# Mutating a minibinder against Carboxylesterase NP

A tryptophan on a helix of Carboxylesterase NP, from Pelagibacterium, stood out among the acidic side chains of the site facing this 73-residue minibinder. All structures and outcomes here were computed rather than measured, with each design judged at its predicted interface.

Target sequence: MPGTVVELANRDVLVLDASHDLAAATLANDLIGLVWEHEVEIIAVPAECLPAEVFNLRSGILGEMAQKAANYRVRMAIVGDVSGHMAASKAFRDYVYETNKGLTLWMVPDMAALDVRLGTGPVV

Starting binder: QRRLTYSERIELAPEFVEDLGEEYIEYREAVEAKGDASEEEEETLARRPRQFFSQARILDRMIKRERERLARQ

The binder met the target with an N-terminal loop and two helices. Each trial added mutations to the best design so far, called the reference, and was compared with it.

1. L12Y, A13L and M62F together ranked far worse than the starting design. Binder Leu12 had rested against target Trp36 and Tyr72, while binder Ala13 and Met62 only grazed the tryptophan. With all three enlarged, the binder could not be placed reliably, and no single mutation could be blamed.

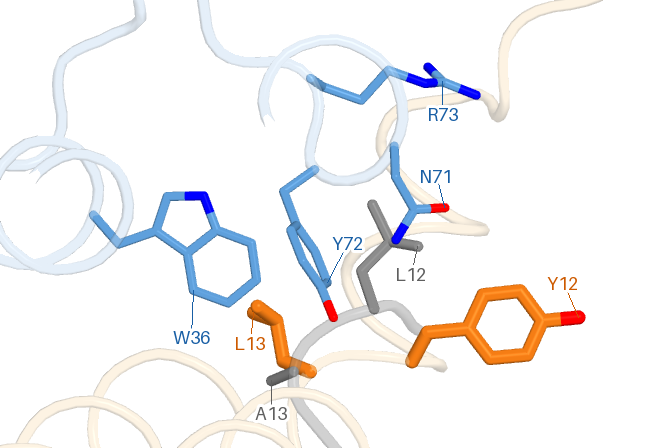
L12Y and A13L are overlaid on the earlier pose near target Trp36 and Tyr72, with old side chains gray, new ones orange and target residues blue. Dashes in these pictures mark polar contacts in a single prediction; a bond that most other predictions lack is treated as absent in the text.

2. Q1M, E43D and I58V had a positive predicted effect and formed the new reference. In the binder's second helix, the shorter Asp43 no longer held a negative charge close to target Asp21, plausibly easing repulsion, and Val58 touched target Trp36 as well as Glu37. Binder Met1 brushed target Glu41, Arg75, Pro122 and Val124. This trial did not separate their contributions.

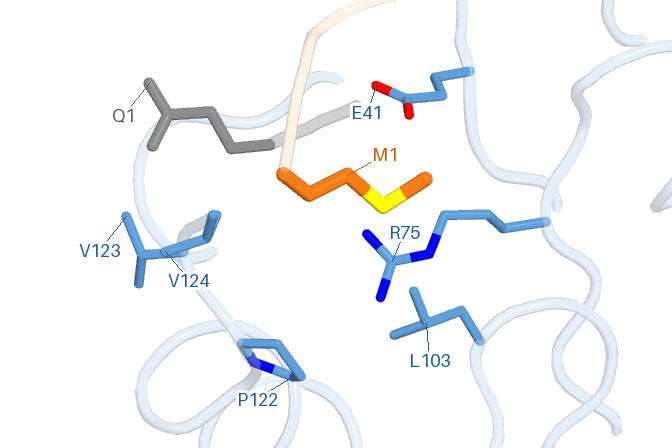
Q1M is shown near target Glu41, Arg75, Pro122 and Val124, with the old binder overlaid on the new pose.

3. With Y6Q, E23Q and R47K, predicted affinity was lower. Binder Gln6 lost the hydrogen bond that tyrosine had made to target Glu39, and binder Arg9 slipped off target Trp36. These losses may have outweighed the removal of a like charge near target Glu64, since binder Gln23 still bonded to target Asn29 and binder Lys47 still paired with target Asp30.

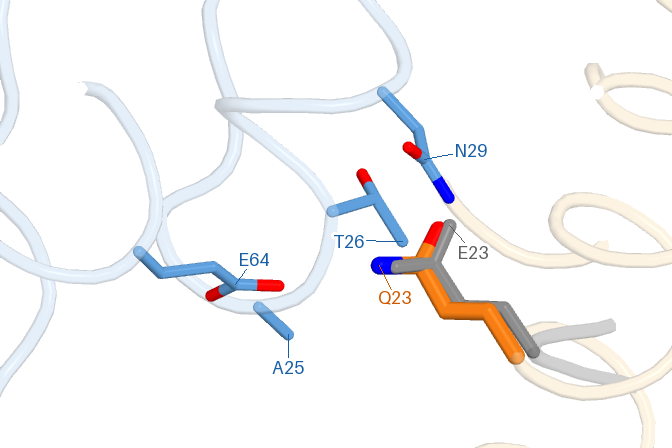
E23Q is shown beside target Thr26, Asn29 and Glu64.

4. M1R, F16L and Q55H had a strongly negative predicted effect. Binder Phe16 had nestled among target Asn29, Ile32, Gly33, Trp36 and Tyr72, and binder Gln55 had bonded to the backbone of that glycine. Leucine may be too small to replace the ring, but the pose was uncertain and the other mutations could also have mattered.

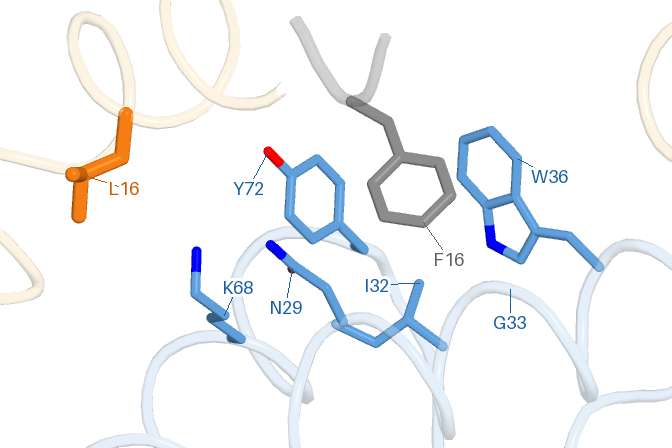
F16L is overlaid on the earlier pose among target Ile32, Gly33, Trp36 and Tyr72.

5. The variant with L20K, E40D and R65W ranked far worse and had no dependable pose. Binder Leu20 had leaned on target Asn29, binder Arg65 had formed a salt bridge with target Glu39, and binder Glu40 had scarcely reached the target. Putting a charge at a packed position or removing one from an ion pair could each have been costly.

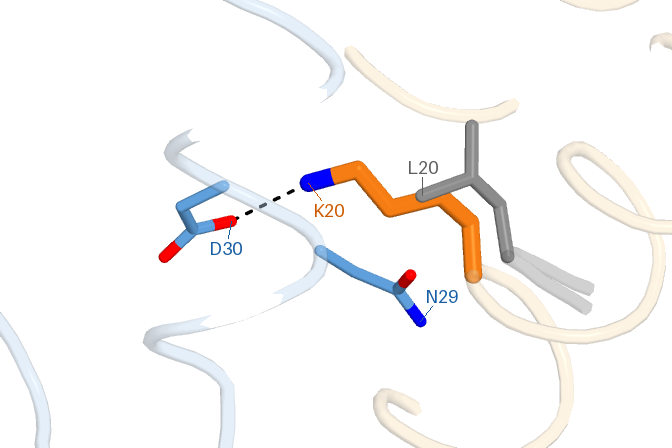
L20K is shown beside target Asn29 and Asp30.

6. R9S alone gave much lower predicted affinity. Arg9, in the binder's first helix, had lain against target Trp36 and hydrogen-bonded to the backbone of target Val40. Serine kept neither contact, and the bond from binder Tyr6 to target Glu39 also disappeared. Arginine probably suited this spot because its long chain can cover a ring while its tip reaches polar partners.

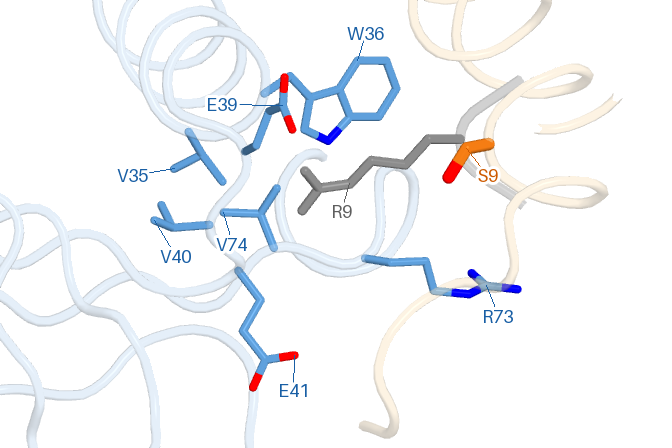
R9S is shown near target Trp36, Glu39 and Val40.

7. For L20A, E23Y and V58K, the predicted effect was strongly negative. Binder Leu20 and Glu23 had both met target Asn29, the glutamate with a hydrogen bond, and binder Val58 had sat against target Trp36 and Glu37. Each mutation sharply changed size or charge, but the modelled complex was too uncertain to show which mattered.

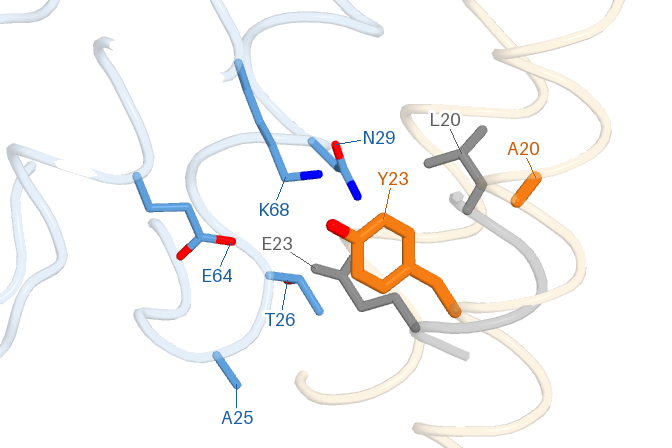
E23Y and L20A are overlaid on the earlier pose near target Thr26, Asn29 and Glu64.

8. R9S, E15A and Q55M ranked worse than the reference. Binder Ser9 again made no lasting contact, Ala15 gave up a hydrogen bond to target Asn71, and binder Met55 traded the bond to target Gly33 for faint contact with it and Trp36. The drop was smaller than for R9S alone, for reasons the contacts left unclear.

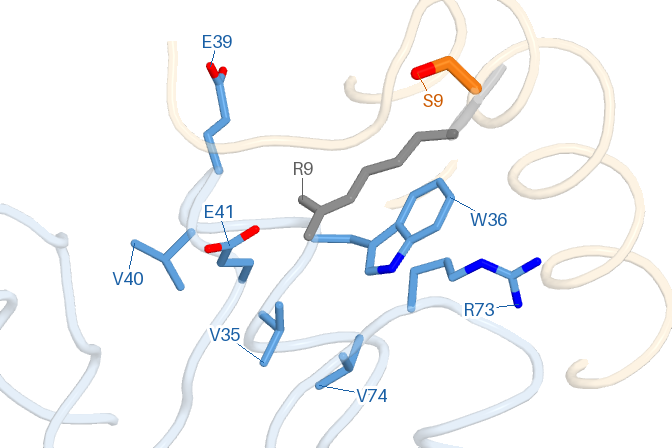
R9S is shown with target Trp36, Val40 and Glu41.

9. Q51Y lowered predicted affinity. Gln51, in the binder's second helix, had hydrogen-bonded to target Asp30, whereas tyrosine only skimmed target Asn29, Asp30 and Gly33. A flexible amide apparently reached that carboxylate better than a bulky ring did. Hydrogen bonds from binder Tyr6 and Asp19 were lost too.

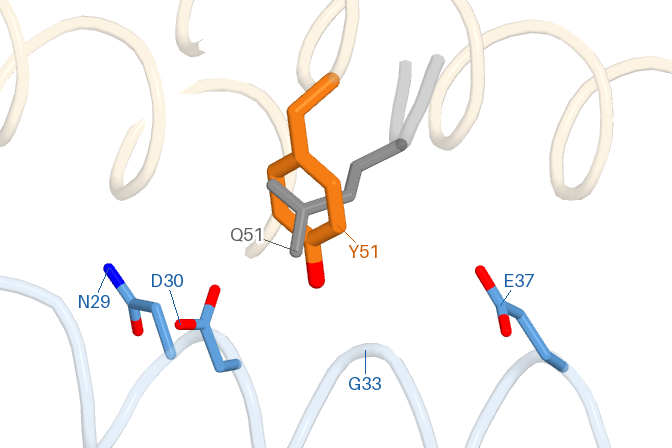
Q51Y is shown beside target Asn29, Asp30 and Gly33.

10. M1Q, a return to the starting residue, ranked far worse and left the binder's placement uncertain. This single change supported a role for binder Met1 in the gain of trial 2. Its light contacts did not explain so large an effect, especially as the starting design had docked with glutamine there.

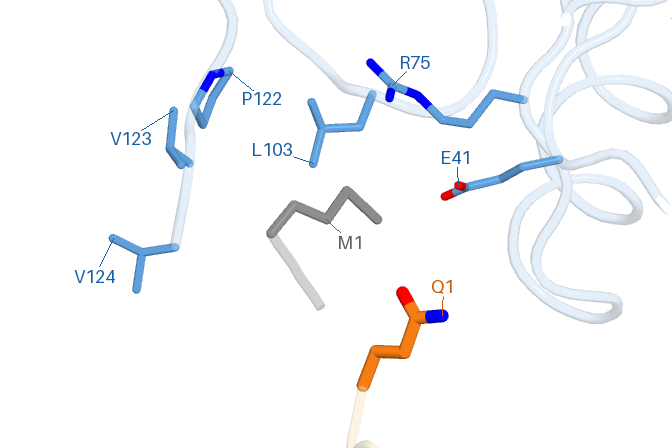
M1Q is overlaid on the earlier pose near target Glu41, Arg75, Leu103 and Val124.

11. S54T raised predicted affinity and was carried into the reference. Ser54, in the binder's second helix, had both touched and hydrogen-bonded to target Glu37, while threonine kept only the packing. Its extra methyl group may have improved the fit enough to outweigh the lost bond.

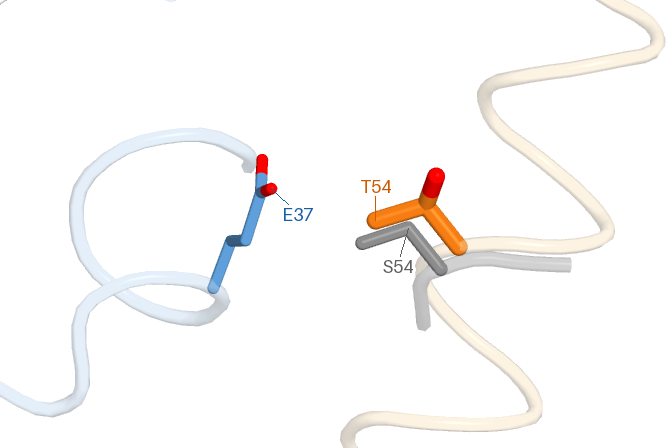
S54T is shown beside target Glu37.

12. Combining R9S, A13L and E40A had a strongly negative predicted effect. Binder Leu13 pressed on target Trp36 more fully than alanine had, and binder Ala40 lost only a faint contact with target Ala23. Binder Ser9, however, gave up the tryptophan and hydrogen bonds to the backbone of target Val40 and Arg73. Trial 6 made R9S the likeliest cause.

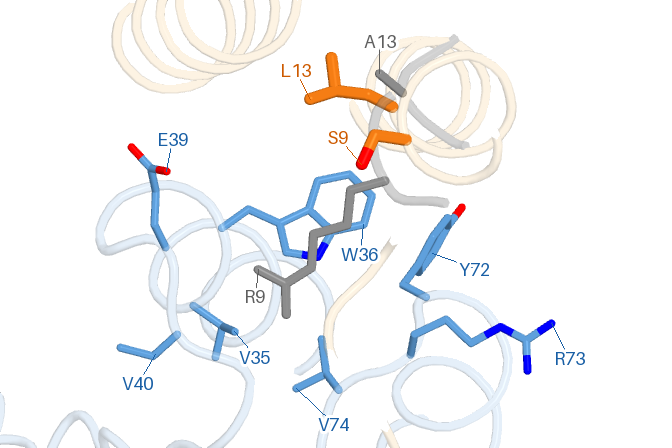
R9S and A13L are shown near target Trp36, Val40 and Arg73.

13. L12Y, E22R and A56K ranked worse. Binder positions 22 and 56 had no lasting target contact before or after, which pointed toward position 12. There tyrosine stayed on target Trp36 and Arg73 and gained a hydrogen bond to the latter, but lost leucine's contact with target Tyr72. Binder Tyr6 and Arg9 also lost hydrogen bonds.

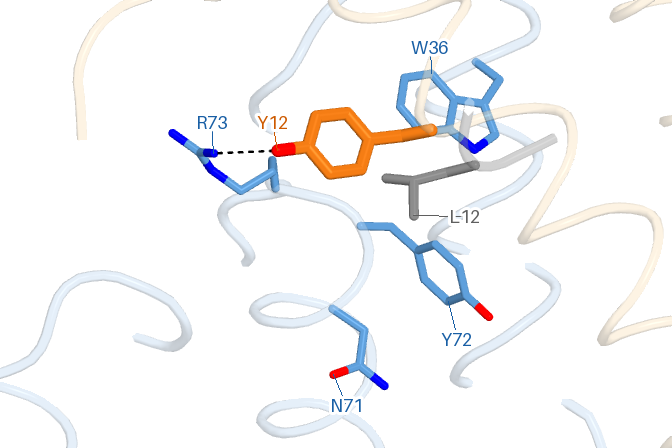
L12Y is shown among target Trp36, Tyr72 and Arg73.

14. After L4Y, F16N and T44N, predicted affinity was much lower, and no trustworthy pose emerged. Binder Leu4 had lain along target Glu39, Val40 and Glu41, and binder Thr44 against target Thr26. As in trial 4, losing the broad ring of binder Phe16 was a plausible cause, though it was not tested alone.

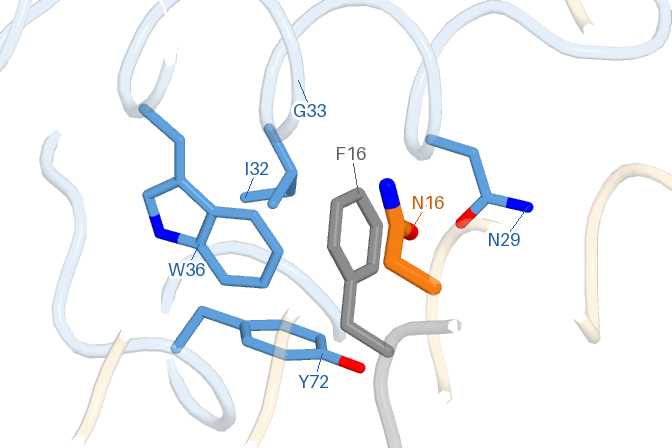
F16N is shown among target Ile32, Gly33, Trp36 and Tyr72.

15. A13L, Q55M and M62F ranked better, and all three entered the reference. Binder Leu13, Met55 and Phe62 each settled against target Trp36, with the methionine also covering target Gly33 and the phenylalanine target Glu39. Binder Arg9 exchanged its bonds to the target backbone for a salt bridge with Glu39. Enclosing the tryptophan in nonpolar side chains probably helped. Each mutation had appeared in a losing trial, but always alongside L12Y or R9S.

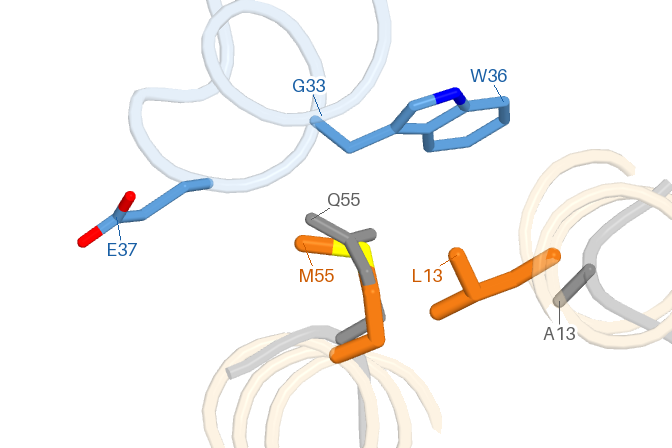
Q55M and A13L are shown near target Gly33, Trp36 and Glu37.

16. On its own, L12Y had a negative predicted effect. Both leucine and tyrosine at this binder position lay against target Trp36, so the contacts offered no explanation. The result agreed with trials 1 and 13, suggesting that the larger, more polar ring fitted less well.

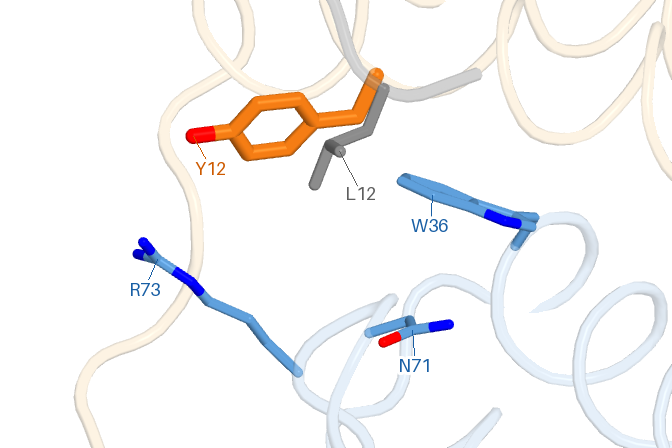
L12Y is shown beside target Trp36, Asn71 and Arg73.

The best design came from trial 15 and carried Q1M, A13L, E43D, S54T, Q55M, I58V and M62F. It ranked far better than the start, and its interface was predicted with confidence.

Final binder: MRRLTYSERIELLPEFVEDLGEEYIEYREAVEAKGDASEEEEDTLARRPRQFFTMARVLDRFIKRERERLARQ

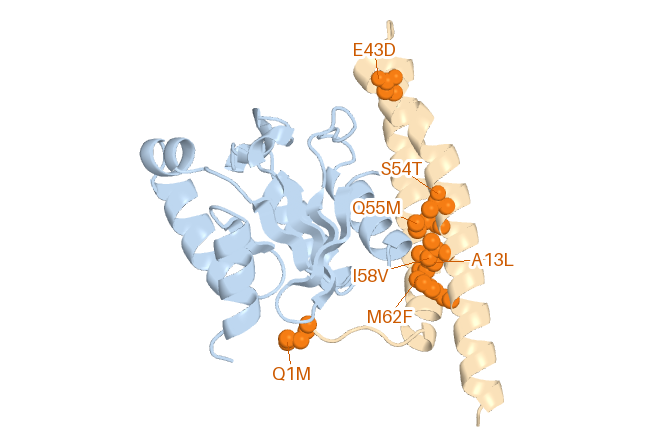
The final complex is shown with the target pale blue, the binder pale orange and the side chains that differ from the start as orange spheres.

The predictions favored a binder that surrounded target Trp36 from both helices, using nonpolar Leu12, Leu13, Phe16, Met55 and Phe62 together with the long chain of Arg9. Compact binder residues, Thr54 and Val58, suited the surface at target Glu37, and methionine was preferred to glutamine at binder position 1, ending up against target Leu103. Polar partners lined the edges: binder Tyr6, Arg9 and Arg61 met target Glu39, binder Arg48 and Gln51 met target Asp30, and binder Asp19 met target Lys68 and Tyr72.

Single mutations argued against serine at binder position 9 and tyrosine at 12 or 51. Combined mutations argued, less directly, against replacing binder Phe16 or Leu20, and against holding an acidic side chain close to target Asp21.